Minibinder variants against proteasome assembly chaperone 3

Target, proteasome assembly chaperone 3 from Agaricomycetes: MLTQRQSSKVINGVKTEVVIQPFADRLLILITQMGKVGNLIQASIPQTAPLLAQPPLDQGEPNASTLPPPPPSIQLTPLLGSTPSDHLRTLYALYVSQVATIVWIAEAVGSMDERRRSVIVGLALKKSGEEDQGLSEAERGTFHQVMDMVGDLVKGKF

Starting binder, 79 residues: SLEIYAKYFLILSVFIYSKVKDPKLKQEAKEYIEKFSRILGLSLEEAFNDMLDKDLSDFMRNAVYSTGKDIGIKVKGEN

Backbone model:
């Protein structure tokens, strides 16, 4: 059984915590800034959906880092919280989809069960401020740093 | 941030309780509901009413009501 793991990092001056907690037949992943309760969203995927584990690499860039693309078949179920803007709804959907994809790929590569357990992601992110423009540079940077934290925690479970 | 974890895990435990059919998993979820309520310093009635004050989806709000009824908790607004 996967044990609880956590890490903390300061991202753009904001303390950011990522916690992975196994729970019964699901996985809980908390991503919090500012120590507040925010949103809970469940991600699930059919057992037959393909996962693309190999990140694409640009030719001639041997150390480029890319994230695995979330499959289009991910189903997101909000459990707690609202998204008062389309921007936040999009941002949270991206976070949850990406986190779940990283977790499922890590489970498939390891010798763990391949049942693709539902992943519940708790998000309490500090608002960045730009709406209607897509991801800001700060939002994009925060997103990638958080995904690095998730990836490290999943790899470190050994 | 033990309090933040307990708040999330309480809500999650209620959701799992409402979704699982296996009596063993339901009992485990109930034990977690009790555990996290204690960590928060709340009675079960207080914990369930606190959850109902949050911005729950309709789906999750129904899970809180149904779980409360099933385990014998009287929550505000249940009529």
């Amino acid at each position: 059984m996967l044990t609880q793991r956590q890490s903390s990092k300061v991202i753009n001056g904001v303390k950011t915590e990522v916690v992975i907690q196994p729970f019964a037949d699901r996985l809980l992943i908390l991503i919090t800034q500012m120590g507040k309760v925010g949103n809970l969203i469940q991600a699930s995927i059919p057992q037959t959906a393909p996962l693309l584990a190999q990140p694409p690499l640009d030719q001639g860039e041997p150390n480029a880092s890319t994230l695995p693309p979330p499959p289009p078949s991910i189903q997101l179920t909000p459990l707690l919280g609202s998204t008062p803007s389309d921007h936040l709804r999009t941002l949270y959907a991206l976070y949850v989809s990406q986190v779940a994809t990283i977790v499922w790929i890590a489970e498939a590569v390891g010798s763990m069960d391949e049942r693709r357990r539902s992943v519940i992601v708790g998000l309490a992110l500090k608002k960045s401020g730009e709406e209607d423009q897509g991801l800001s540079e700060a939002e994009r940077g925060t997103f990638h740093q958080v995904m690095d934290m998730v990836g490290d925690l999943v790899k470190g479970k050994f | 941030s033990l309090e933040i974890y307990a708040k999330y895990f309480l809500i999650l435990s209620v959701f799992i309780y409402s979704k699982v059919k296996d009596p063993k998993l339901k009992q485990e979820a109930k034990e977690y509901i009790e555990k996290f309520s204690r960590i928060l310093g709340l009675s079960l009635e207080e914990a369930f009413n606190d959850m109902l004050d949050k911005d729950l989806s309709d789906f999750m709000r129904n899970a809180v009501y149904s779980t409360g009824k099933d385990i014998g908790i009287k929550v505000k607004g249940e009529n």

The site is a largely hydrophobic surface of target strands bearing Val19, Leu28, Leu30, Leu40, Leu79, Leu80 and Ile120, bordered by loops that carry Phe23, Arg26 and Val37. The binder lays helix 1 across it, while the binder's loop around Ser57 and its helix 4 meet target residues 77 to 82. All structures and binding effects here are computed predictions, with no experimental measurement behind them. Each mutant is compared with the parent, meaning the best design so far.

1. Leu56→His changes a binder loop residue that only grazes target Leu79 and Leu80. Predicted affinity falls, and Leu56 stays. The mutant cannot be placed reliably on the target; a polar ring may suit these nonpolar neighbours less well.

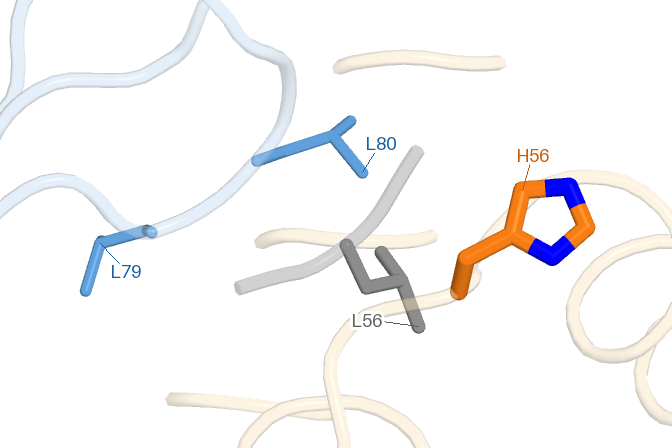
Leu56→His beside target Leu79 and Leu80, with the old side chain gray, the new one orange and target residues blue. These views use one predicted model apiece and draw its polar contacts as dashes; the text counts only contacts that most of the models share.

2. Phe15→Asp replaces a helix 1 ring that rests against target Gln42, Leu79 and Ile120. The result is a fall in predicted affinity, so the parent stands. No dependable bound arrangement emerges. Aspartate probably covers too little of this patch and pays to bury its charge there.

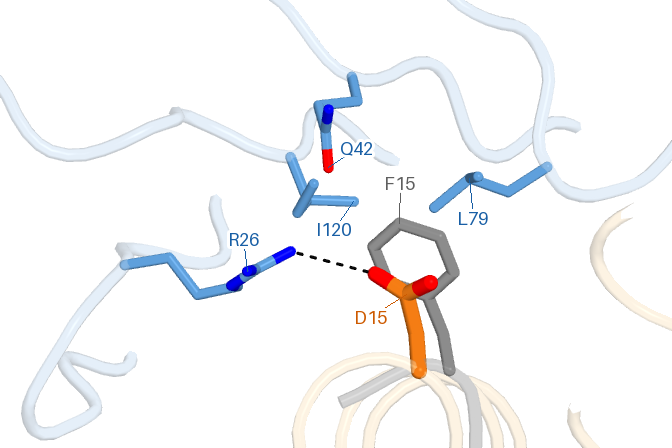
Phe15→Asp with target Arg26, Gln42, Leu79 and Ile120.

3. Met60→Trp enlarges a helix 4 side chain lying on target Leu79. Predicted affinity falls, and the mutation is dropped. The binding geometry is uncertain, but a rigid indole may not fit where flexible methionine does.

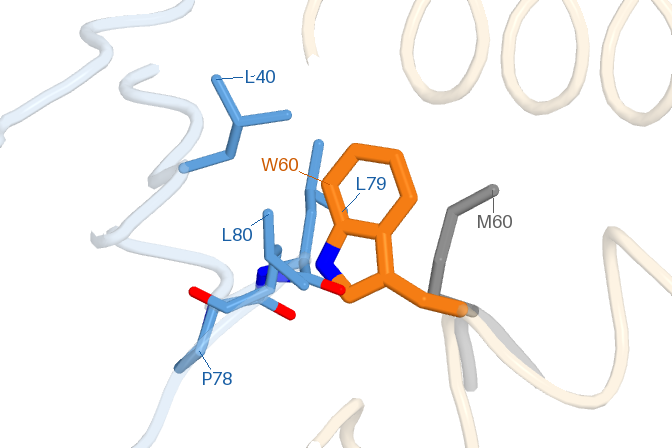
Met60→Trp laid onto the parent's pose, near target Leu40, Pro78, Leu79 and Leu80.

4. Ile11→Arg alters the helix 1 residue touching target Leu40 and Leu80. Isoleucine is retained because predicted affinity falls. There is no trustworthy pose to inspect, though two leucines would likely offer a charged group nothing to replace the water it sheds.

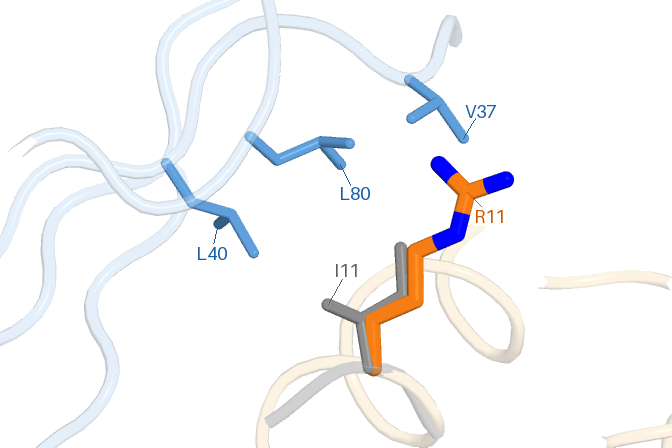
Ile11→Arg among target Val37, Leu40 and Leu80.

5. Lys19→Asp reverses a charge at the end of helix 1, where lysine just brushes target Arg26. Predicted affinity rises, and this mutant becomes the parent. Asp19 forms a salt bridge with Arg26, so attraction plausibly replaces repulsion. Elsewhere, binder Tyr8 gains a hydrogen bond to the backbone of target Leu123, and binder Ile4 and Leu25 pick up target Thr32 and Ala24, respectively.

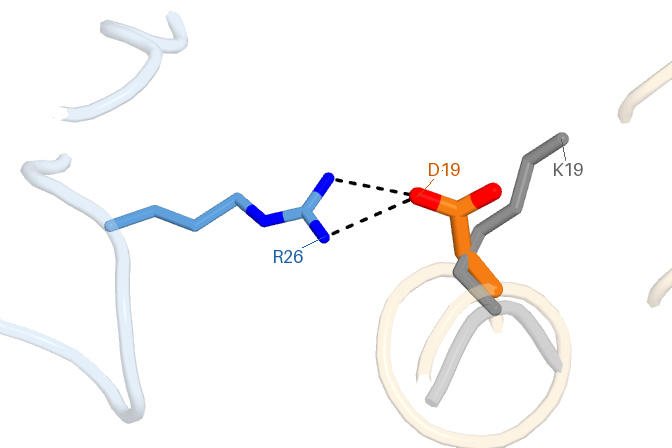
Lys19→Asp next to target Arg26.

6. Phe15→Ile puts a smaller hydrophobic residue in place of the ring on target Gln42, Leu79 and Ile120. With it, predicted affinity falls, and Phe15 remains. Isoleucine reaches only Leu79, and binder Tyr8 loses its contacts with target Gly122 and Leu123. Taken with the aspartate mutant, this suggests the position needs reach as well as nonpolar character.

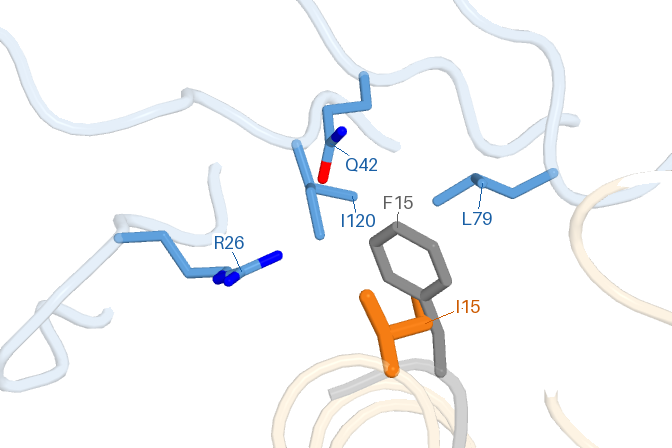
Phe15→Ile with target Arg26, Gln42, Leu79 and Ile120.

7. Tyr5→Asn shortens a helix 1 side chain that leans on target Val19. Predicted affinity holds about level, and the parent is kept. Asn5 touches target Leu30 and the backbone of binder Ser1 hydrogen-bonds to target Glu17, while binder Ile11 leaves target Leu40. These gains and losses may cancel.

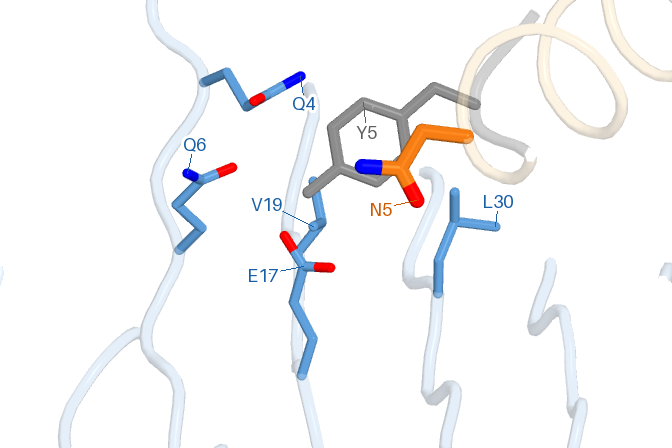
Tyr5→Asn amid target Gln4, Gln6, Glu17, Val19 and Leu30.

8. Met60→His exchanges the methionine on target Leu79 for a polar ring. Predicted affinity falls sharply, so Met60 stays. Histidine still meets Leu79, but distant contacts change: binder Ile4 loses target Thr32 and Lys36, and binder Lys7 loses target Val37. As with tryptophan, a stiff ring may seat the binder less well, although the local contact does not explain so large an effect.

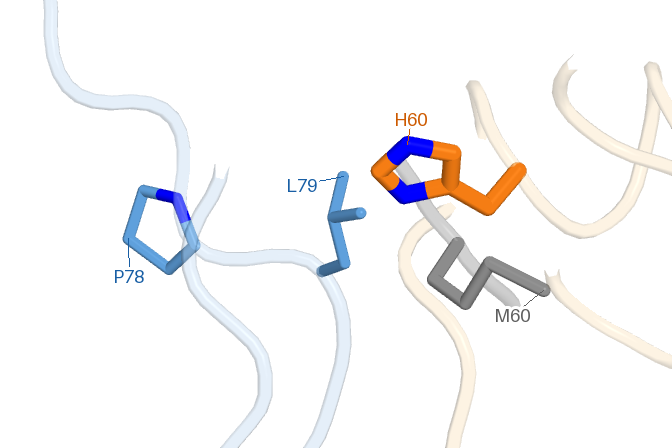
Met60→His beside target Pro78 and Leu79.

9. Ser57→Leu removes a binder loop hydroxyl that hydrogen-bonds to the backbone of target Pro78; the serine also sits against target Leu79 and pairs with it backbone to backbone. A steep fall in predicted affinity leaves the parent in place. The mutant has no reliable docked position. Leucine cannot supply the side-chain bond, and its bulk probably holds the backbones apart.

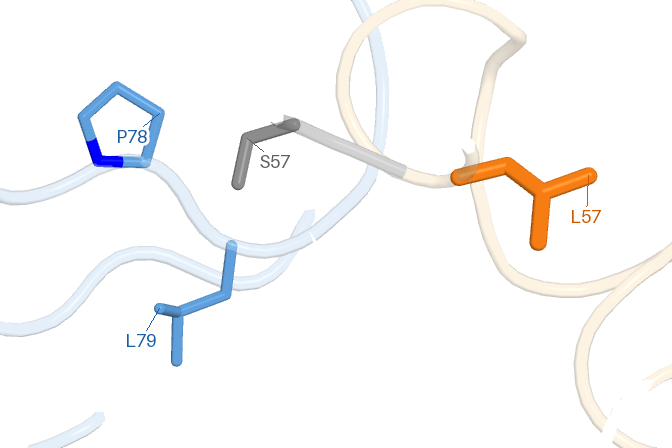
Ser57→Leu superimposed on the parent's pose, by target Pro78 and Leu79.

10. Phe59→Lys places a charge in helix 4, where the ring contacts target Leu79. Predicted affinity rises, and the new parent carries Lys59 along with Asp19. Lysine lies against target Thr77, while binder Ile11 loses target Leu40. A flexible chain with a polar tip may suit this edge of the site, but the contacts give no clear explanation.

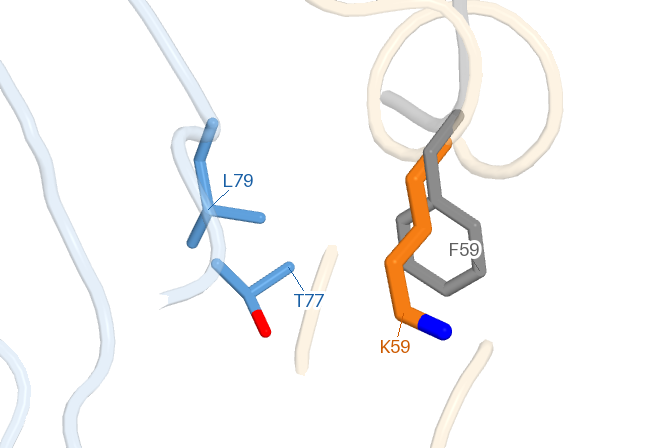
Phe59→Lys near target Thr77 and Leu79.

11. Leu25→Arg changes a helix 2 residue resting on target Ala24 and Asp25. There is little change in predicted affinity, and Leu25 is kept. Arginine touches Ala24 and hydrogen-bonds to its backbone, but makes no salt bridge with Asp25. The new bond perhaps only repays the lost packing.

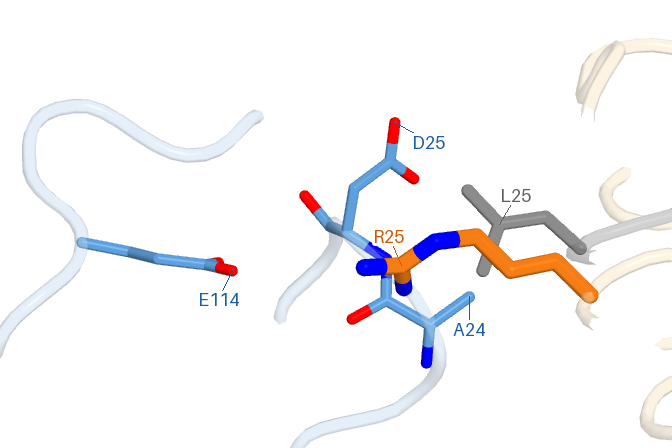
Leu25→Arg with target Ala24, Asp25 and Glu114.

12. Ile16→Pro substitutes a helix 1 residue nestled against target Phe23 and Arg26. Predicted affinity falls a long way, and the mutation is discarded. No convincing complex is obtained. Proline lacks the amide hydrogen a helix uses, so it likely distorts helix 1 as well as removing isoleucine's packing surface.

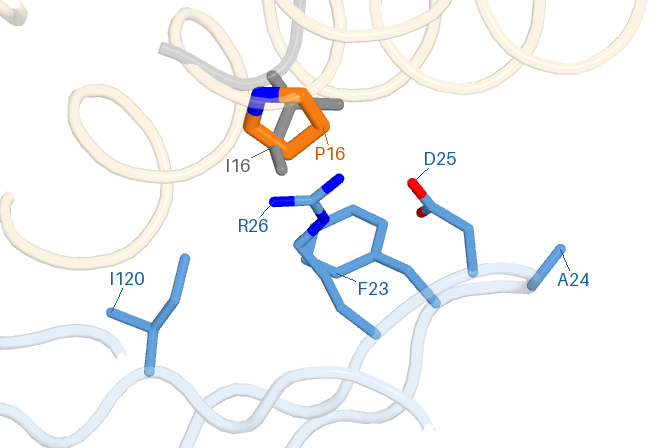
Ile16→Pro near target Phe23, Ala24, Asp25, Arg26 and Ile120.

13. Ser57→Phe sets an aromatic ring where serine bonds to the backbone of target Pro78 and Leu79. The fall in predicted affinity is large, and serine stays. Phe57 finds no lasting contact and the binder shifts, with its Ile4 leaving target Lys36 and Val37 and its Tyr8 gaining target Thr32 and Lys36. The serine seems to help position the whole binder.

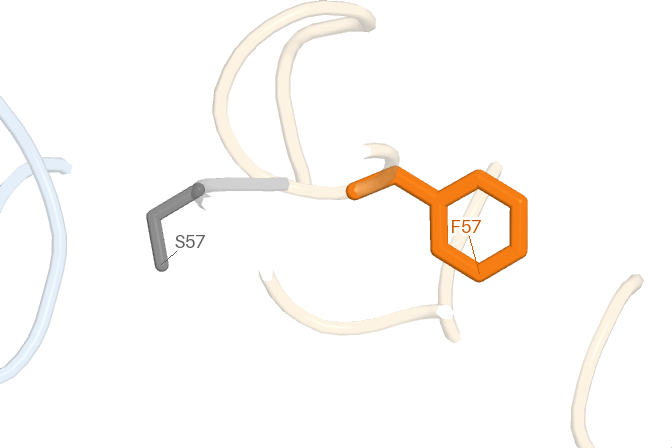
Ser57→Phe with the parent laid onto the mutant's pose, and no target residue near enough to draw.

14. Ser57→Tyr offers a hydroxyl on a much longer side chain at the same contact with target Pro78 and Leu79. Predicted affinity falls heavily, leaving the parent unchanged. The mutant's placement is unresolved. All three replacements are bulky, which suggests that a hydroxyl helps here only when held close to the backbone.

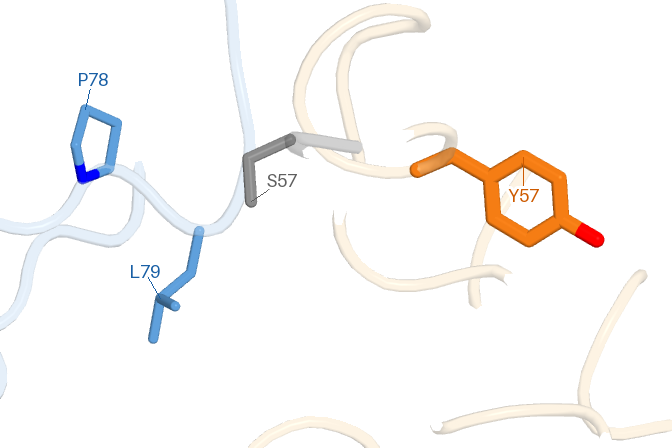
Ser57→Tyr overlaid on the parent's pose, by target Pro78 and Leu79.

15. Leu12→Ala trims a central helix 1 residue that contacts target Phe23, Leu28 and Ile120. Predicted affinity rises sharply, and Ala12 joins Asp19 and Lys59 in the parent. Alanine still touches Leu28 and Ile120. Binder Tyr5 trades its hydrogen bond with target Glu17 for bonds to target Gln4 and Gln21, while binder Ser13 and Phe15 lose target Phe23 and Gln42, respectively. Leucine may have been too large to let the helix settle onto the strands.

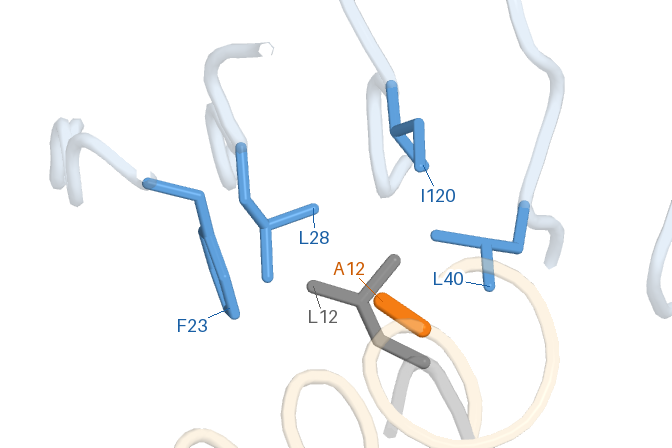
Leu12→Ala among target Phe23, Leu28, Leu40 and Ile120.

16. Ile4→Lys adds a charge early in helix 1, where isoleucine lies along target Gly35, Lys36 and Val37. Predicted affinity hardly moves, so Ile4 remains. Lys4 makes a salt bridge with target Glu17, but binder Tyr5 gives up its bonds to target Gln4 and Gln21 and returns to Glu17. One set of contacts appears to substitute for the other.

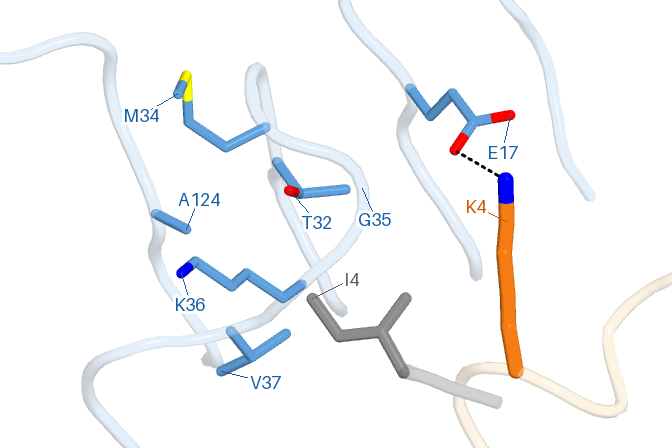
Ile4→Lys with nearby target residues, including Glu17, Gly35, Lys36 and Val37.

17. Val20→Thr introduces a hydroxyl at a binder loop position that skims target Asp25 and Arg26. Predicted affinity is essentially unchanged, and the mutation is not carried forward. Threonine only grazes Arg26. Some contacts rearrange elsewhere, but a similarly shaped residue at the periphery probably matters little.

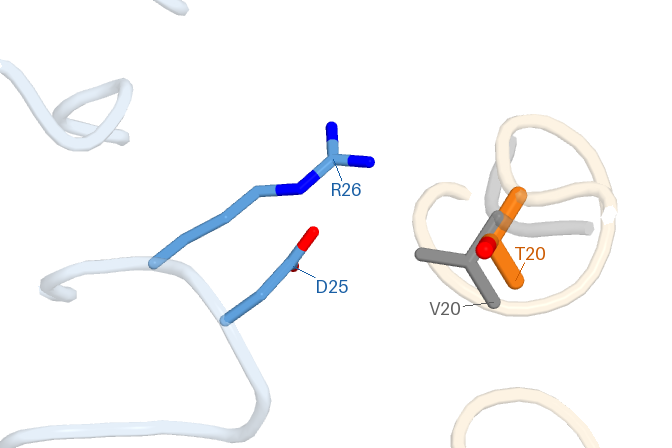
Val20→Thr beside target Asp25 and Arg26.

The best design overall is Leu12→Ala + Lys19→Asp + Phe59→Lys, with predicted affinity far above that of the start: SLEIYAKYFLIASVFIYSDVKDPKLKQEAKEYIEKFSRILGLSLEEAFNDMLDKDLSDKMRNAVYSTGKDIGIKVKGEN

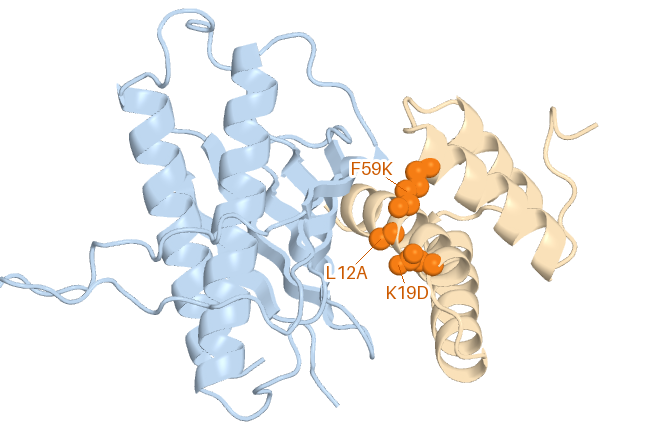
The final complex, with the target pale blue, the binder pale orange and the side chains of binder Ala12, Asp19 and Lys59 as orange spheres.

The predictions favor a helix 1 whose nonpolar face is sized to the target's strands: small alanine at 12 over target Leu28 and Ile120, phenylalanine at 15 on target Leu79, and isoleucines at 11 and 16. Binder Tyr8 and Phe9 also lie on this surface, although neither is varied. At the end of the helix, an acidic residue at 19 is favored opposite target Arg26.

Along target residues 77 to 82, the preferred binder has a small hydrogen-bonding serine at 57, leucine at 56, flexible methionine at 60, and lysine over phenylalanine at 59. Binder positions 4, 5, 20 and 25 each tolerate the polar replacement tried. The predictions most strongly disfavor bulk at 57, proline at 16 and histidine at 60. They also argue against leucine at 12, tryptophan at 60, histidine at 56, arginine at 11, and a shorter or charged side chain at 15.